# Fitting a nanobody to a bacterial nucleotidyltransferase domain

A surface made of helices beside strands sets a binder several chemical tasks at once. Backbone groups need hydrogen-bond partners, nonpolar side chains favor burial, and charged groups are costly to take out of water. Our target, a bacterial polymerase beta nucleotidyltransferase domain-containing protein, presents such a surface, and our binder is a nanobody. Every structure and binding effect here is predicted, and none is measured.

Target sequence: MIEKRFLKENKIDKEAKARLTEIITNYLLEREDIIFAYLHGSFMEDNGFRDIDIALFMKEPVEELKTESDLSCDLREKTGYPVEVRIINRASVAFQMAILRKGSVLLSRSEDMRTDFIEKVGRKYREYVHFRNIVMSV

Starting nanobody: EVQLVESGGGLVQPGRSLTLSCAASGFTATPFAMGWYRQAPGKQRELVAAISLFGANYADSVKGRFTISRDNAKNSIYLQMNSLRPEDTALYYCAARQSPLSPFSYWGQGTQVTVSS

The two are predicted to dock like this:
Amino acid sequence: MIEKRFLKENKIDKEAKARLTEIITNYLLEREDIIFAYLHGSFMEDNGFRDIDIALFMKEPVEELKTESDLSCDLREKTGYPVEVRIINRASVAFQMAILRKGSVLLSRSEDMRTDFIEKVGRKYREYVHFRNIVMSV
Amino acid sequence: EVQLVESGGGLVQPGRSLTLSCAASGFTATPFAMGWYRQAPGKQRELVAAISLFGANYADSVKGRFTISRDNAKNSIYLQMNSLRPEDTALYYCAARQSPLSPFSYWGQGTQVTVSS
């Protein structure tokens, strides 16, 4: 007997997603060290989702793995869905660019800092693509 | 202080196109939805189009002719208005609602669109 089915995706309507987004945003606003936050991933799409993906830019992130784990746990309790929190201050440039291109801003305490981040990532991403194309060229 | 600033209105001939822009500033939390309302002389203000994180809605009278979009890098929305008709003549307002359960409560000054032959 073979049982190998695992694919479980959540489907909820747009009003329910909006309520969850408000819950998440209000929770994140309680922390003044979160400078801006993005929502990204399949939660934003119509096709269903496995978890809710949140990207954070923090003032001075410390113990990043513990912070990510604690916030993900708290948000799972508050929303009833798996939440994956990632701090993006020092994430790969490819991941940072994916967030900026496909994600949506949830909150921002400083548009100057968010603009600076966007510009810095943009410069670094062009360098990354350039190096990748050199390596991949034949 | 929250501000919504519209631009792009003007006088155009029927069948032509216009693009309206609205720049938002002063929001800490991203508003749940932004959109466009219009008010023609002698009529009530009506929703034209709205966009949220999860999609866009349109009034039936503009479906297929108008497109709302949002710039993820900026707090700006746009309304591309194609195949304009005289009945599209109105003062167009940018509006925002902070949460999914609140009404649109932030408003711009409005920008006039006049479609006349």

Residues are numbered sequentially along each chain, without an antibody numbering scheme, and belong to the nanobody unless identified as the target's. Each candidate is made from the incumbent, the best design so far, and compared with it.

1. P100, in the CDR3 loop, rests against target helix residues A18 and E22. What does P100->R do? It is predicted to impair binding severely, and the complex has no reliable modelled arrangement. Arginine might in principle pair with target E22, but its long, positive side chain may fit poorly on a helix that also carries R19.

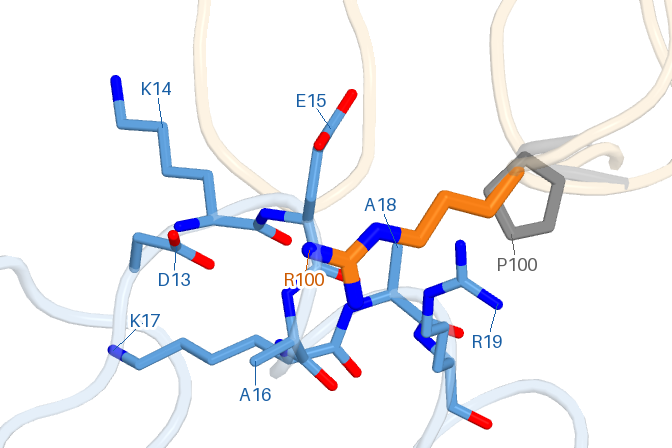
P100->R overlaid on the incumbent's pose near target K14, A18 and R19, with the old side chain gray, the new one orange and target residues blue. In every panel, a dashed line is a polar contact in that particular model; a bond that most other predictions lack is treated as absent in the text.

2. In CDR1, F27 grazes target S108, while F32 lies against target A18. How does F27->Q/F32->Y fare? The result is a large predicted loss, with no trustworthy placement of the nanobody. Removing one ring could unsettle the loop, and adding a hydroxyl to the other could crowd the helix, but we cannot separate these effects.

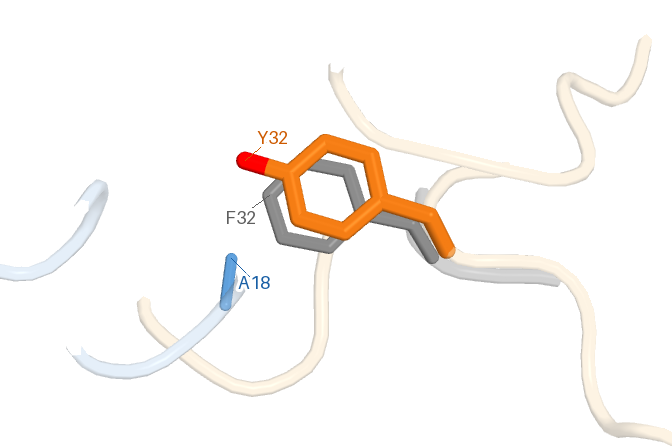
F32->Y beside target A18.

3. T28 makes a backbone-to-backbone hydrogen bond with target S108, and P100 meets target A18 and E22. What should we expect from T28->Y/P100->R? Predicted binding is greatly impaired, and the docking is uncertain. Since the arginine is damaging alone, this candidate says little about tyrosine at 28.

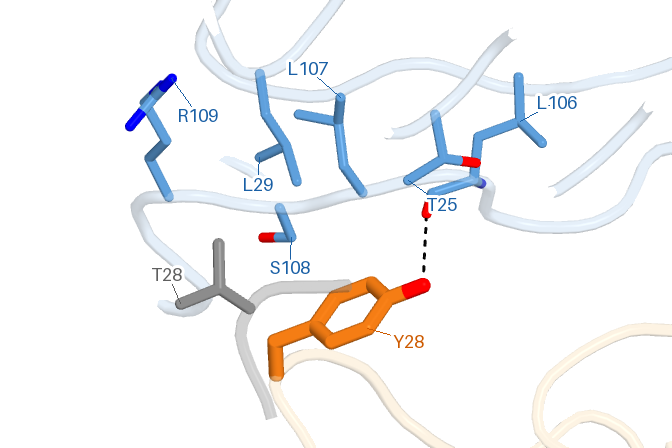
T28->Y near target L29, L107, S108 and R109.

4. Suppose the proline against target A18 and E22 becomes serine: what follows from P100->S? A large predicted gain follows, and this candidate becomes the incumbent. S100 hydrogen-bonds to target E22 through both backbone and side chain, while F54 in CDR2 adds contact with target T21. Serine offers a backbone NH, which proline lacks, and a short hydroxyl group, so it probably suits the carboxylate without needing much room.

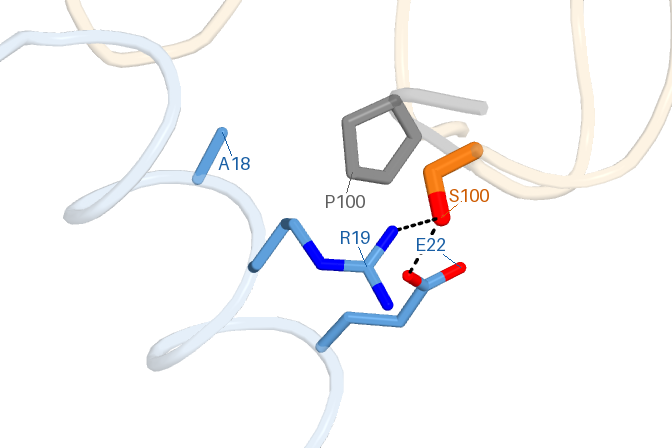
P100->S with target A18, R19 and E22.

5. L53 lightly touches target T21, L39, S104 and L106, while F54 nestles among target K14, K17, A18, T21, L39, F43 and M44. Where does L53->Y/F54->E take us? It brings a large predicted loss, and no dependable complex emerges. Glutamate could be drawn to the target's lysines, but it probably pays heavily for replacing a ring in a largely nonpolar pocket. The tyrosine may contribute too.

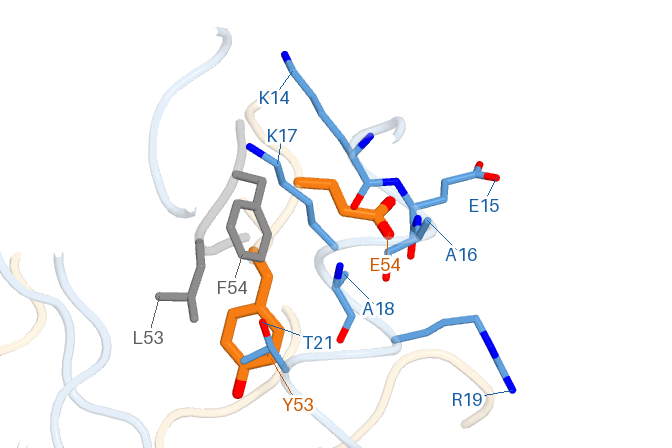
L53->Y/F54->E overlaid on the incumbent's pose near target K14, K17, A18 and T21.

6. T30 hydrogen-bonds through its side chain to the backbone of target V105 and L106, and it also leans on that leucine and pairs backbones with it. F27 only brushes target S108. What comes of F27->Q/T30->F? The pair is predicted to impair binding sharply, leaving the nanobody's position unresolved. Phenylalanine cannot supply threonine's hydroxyl bonds, a plausible cause, although neither mutation is tested alone.

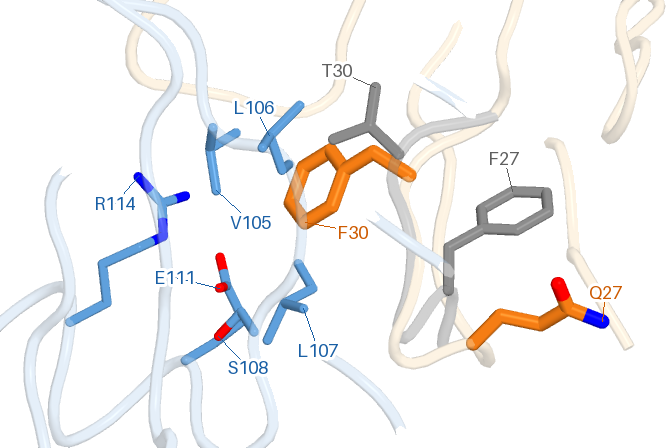
F27->Q/T30->F with target V105, L106, L107 and S108.

7. A29 makes only glancing contact with target T25, L29, L106 and L107. What happens when A29->F puts a ring there? The predicted loss is large, and the model settles on no convincing fit. Light contact need not mean useful spare room: alanine's small size may be what lets CDR1 lie properly along the target strand.

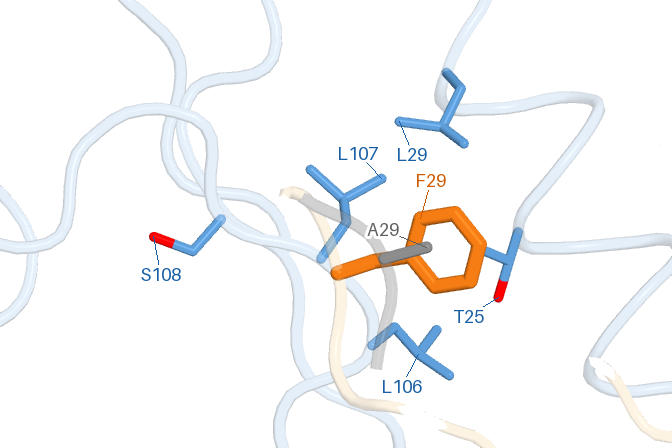
A29->F among target T25, L29, L106 and L107.

8. T28 pairs its backbone with target S108, and S100 hydrogen-bonds to target E22. How does T28->S/S100->K compare? It is predicted to impair binding heavily, with no reliable contacts to inspect. Serine at 28 retains the groups needed for backbone pairing, so suspicion falls on lysine, which is long and positive like the earlier arginine. This pair alone cannot settle the matter.

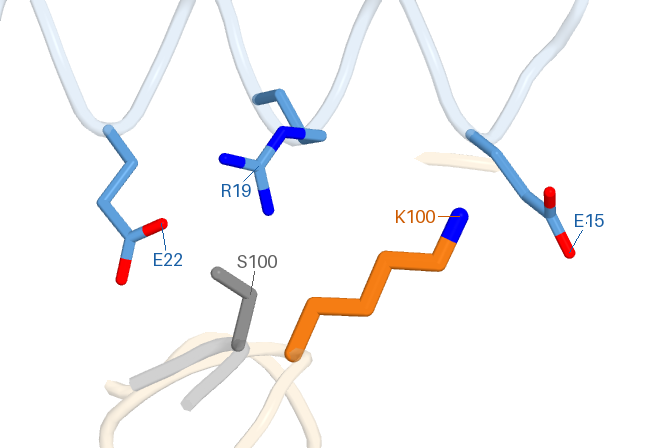
S100->K overlaid on the incumbent's pose near target E15, R19 and E22.

9. Return to L53, which skims the target around S104, and F54, seated between the target's K14 to T21 stretch and its L39, F43 and M44. What does L53->Y/F54->I yield? It yields a large predicted loss and an ill-defined complex. Isoleucine is nonpolar but may lack the reach and flat face of the ring. Because candidate 5 also carries Y53, that tyrosine could account for both results.

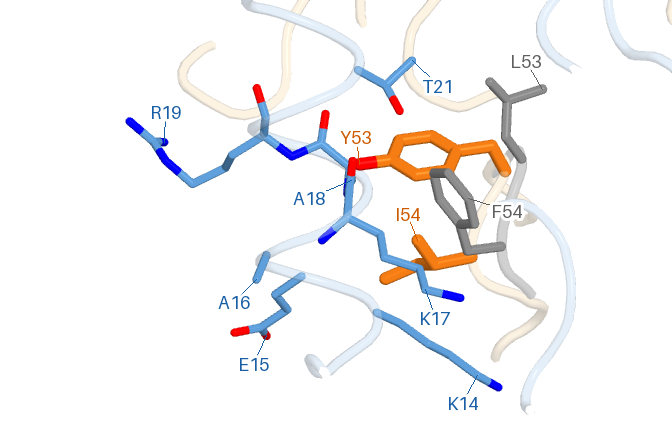
L53->Y/F54->I overlaid on the incumbent's pose near target K14, K17, A18 and T21.

10. S100 holds target E22, whereas its neighbor L101 has no lasting contact with the target. What is the effect of S100->R/L101->Y? Predicted binding is again badly impaired, with no credible docking. The tyrosine's share is unknown, but the result fits the idea that a long cation is a poor substitute for serine's compact hydrogen bonding.

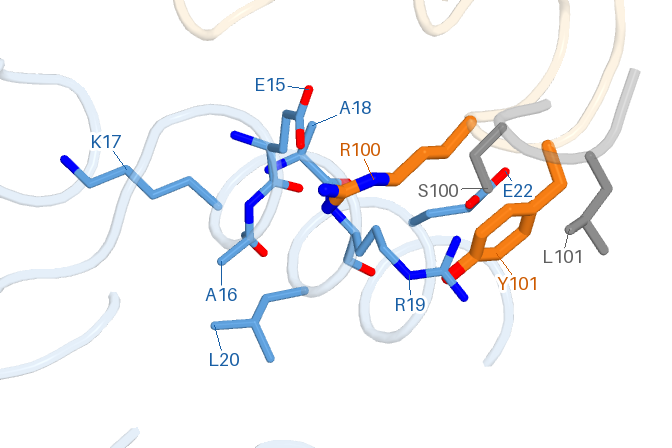
S100->R/L101->Y overlaid on the incumbent's pose near target E15, A18, R19 and E22.

11. T28 bonds to target S108 through its backbone, and S52 in CDR2 makes no steady contact. What do we get from T28->I/S52->T? We get a predicted gain, and both mutations join S100 in the new incumbent. I28 keeps the backbone bond, T52 just reaches target A18, and L53 now settles against target S104. The two changes may subtly adjust how the loops sit, though neither can be credited individually.

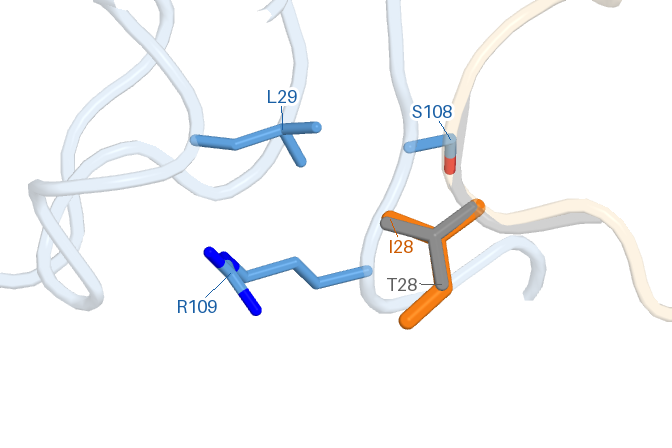
T28->I beside target L29, S108 and R109.

12. S100 still engages target E22 through backbone and hydroxyl. What does S100->K do by itself? It produces a large predicted loss, with no secure binding geometry. Lysine is thus enough to do the damage in this background, and it probably explains candidate 8. An opposite charge nearby seems to be of little use unless the side chain also fits.

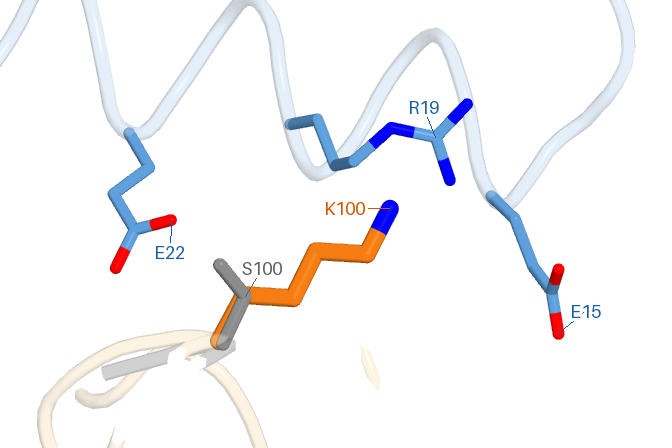
S100->K overlaid on the incumbent's pose beside target E15, R19 and E22.

13. I28 makes its hydrogen bond to target S108 through the main chain. How does the design respond to I28->D? The mutation is predicted to impair binding strongly, and the nanobody cannot be placed with confidence. The backbone contact alone does not explain this. Threonine and isoleucine both branch at the beta carbon and favor extended chains, whereas aspartate may disturb that shape or put an unwelcome charge near target L29.

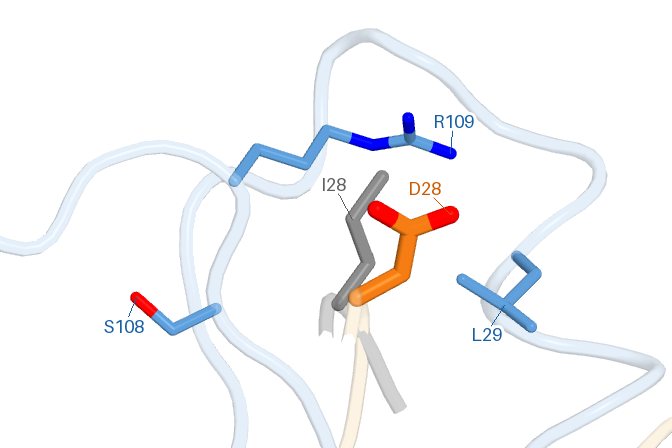
I28->D overlaid on the incumbent's pose near target L29, S108 and R109.

14. A29 sits lightly by target T25, L29, L106 and L107, while F54 fills the pocket that includes target F43 and M44. What about A29->L/F54->M, which keeps both positions nonpolar? A large predicted loss results, without a well-defined complex. Leucine may be too bulky at 29, as phenylalanine appears to be, and flexible methionine may fill the pocket less well than a ring. Either could be responsible.

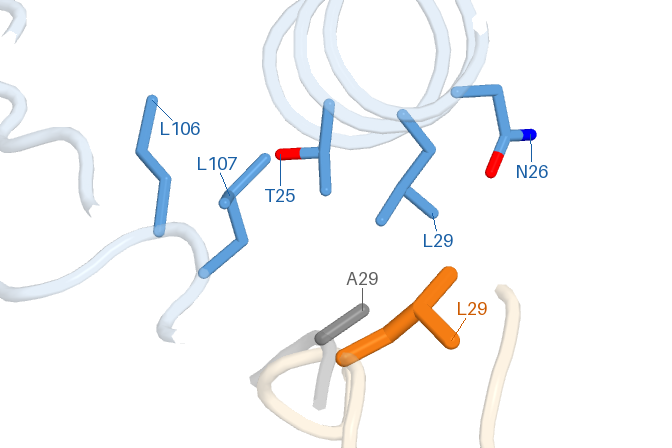
A29->L overlaid on the incumbent's pose near target T25, L29, L106 and L107.

15. In the incumbent, F32 spreads across target A18, R19 and E22. What follows from F32->P? It is predicted to impair binding greatly. Proline retains only the contact with target E22, and both L53 and framework residue N72 lose their packing against target S104, although F54 gains a backbone hydrogen bond to target K14. The ring probably both covers the helix and helps seat neighboring parts of the nanobody.

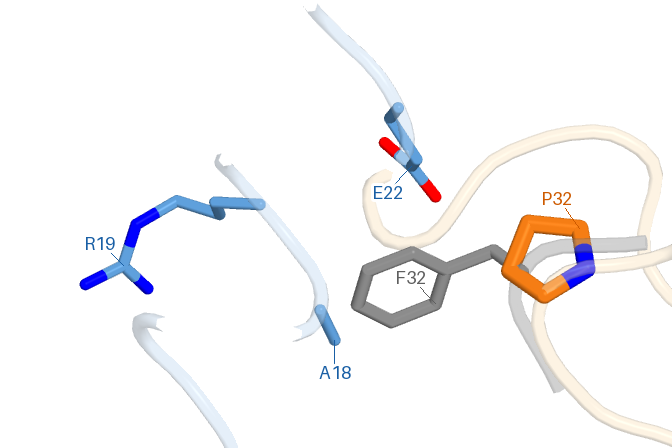
F32->P with target A18, R19 and E22.

16. A29 grazes target T25, L29, L106 and L107, and T30 grips the backbone of target V105 and L106. How does A29->F/T30->M turn out? The predicted loss is large. F29 does press against target T25, L29 and L107, but M30 keeps only the backbone pairing with target L106, and F54 loses contact with target L39. The added packing apparently cannot offset the missing hydroxyl bonds, the strain of fitting a ring, or both.

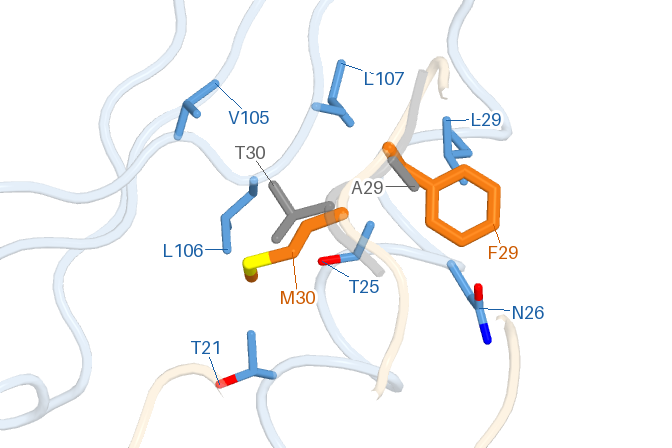
A29->F/T30->M among target T25, L29, V105, L106 and L107.

17. F54 occupies its pocket beside target L39, F43 and M44, with G55 just brushing target K14. What does F54->W/G55->S bring? It brings a large predicted loss and shifts the nanobody on the target. W54 keeps target K17, A18, F43 and M44 and hydrogen-bonds to target T21, but no longer lies against target K14 or L39. S55 has no steady contact, T30 loses its packing against target L106, and F32 leaves target R19. The larger ring or the loss of glycine's flexibility may be displacing the interface.

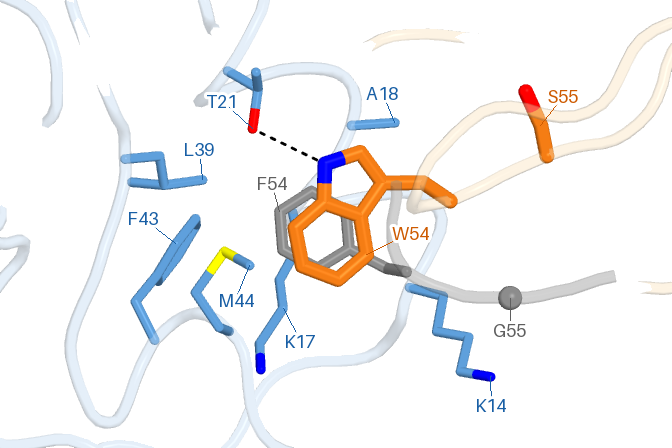
F54->W/G55->S among target K14, K17, A18, T21, L39, F43 and M44.

The best design overall is candidate 11, which carries T28->I/S52->T/P100->S. It shows a large predicted gain over the start, and its interface is modelled with confidence.

Final nanobody: EVQLVESGGGLVQPGRSLTLSCAASGFIATPFAMGWYRQAPGKQRELVAAITLFGANYADSVKGRFTISRDNAKNSIYLQMNSLRPEDTALYYCAARQSSLSPFSYWGQGTQVTVSS

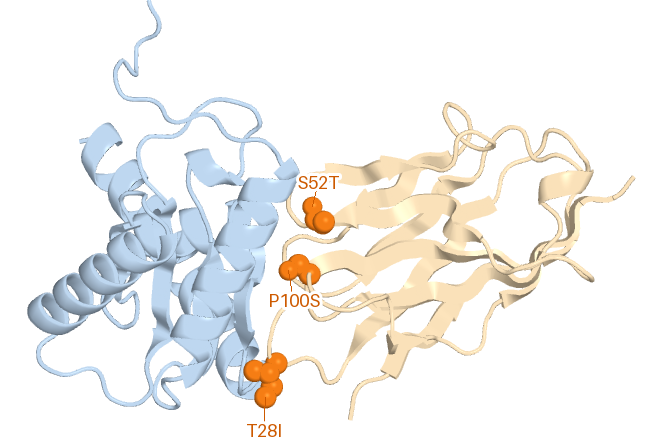
The final complex, with the target pale blue, the nanobody pale orange and the side chains that differ from the start as orange spheres.

What, then, does this target want from a binder? Along its strand, the predictions favor backbone pairing from positions 28 and 30 to target S108 and L106, with an uncharged, beta-branched residue at 28, a small alanine at 29 and threonine's hydroxyl at 30. L53 and N72 extend this surface onto target S104, while the backbones of N72 and A73 bond to target V105 and R114, respectively.

On the helices, they favor phenylalanine at 32 across target A18, R19 and E22, phenylalanine at 54 in the pocket by target L39, F43 and M44, and a small hydrogen-bond donor, serine, at 100 facing target E22.

They argue against lysine or arginine at 100, aspartate at 28, a bulky ring at 29 and proline at 32. Every replacement of T30, L53 or F54 also accompanies a large predicted loss, though always alongside a second mutation, so keeping all three is the cautious choice.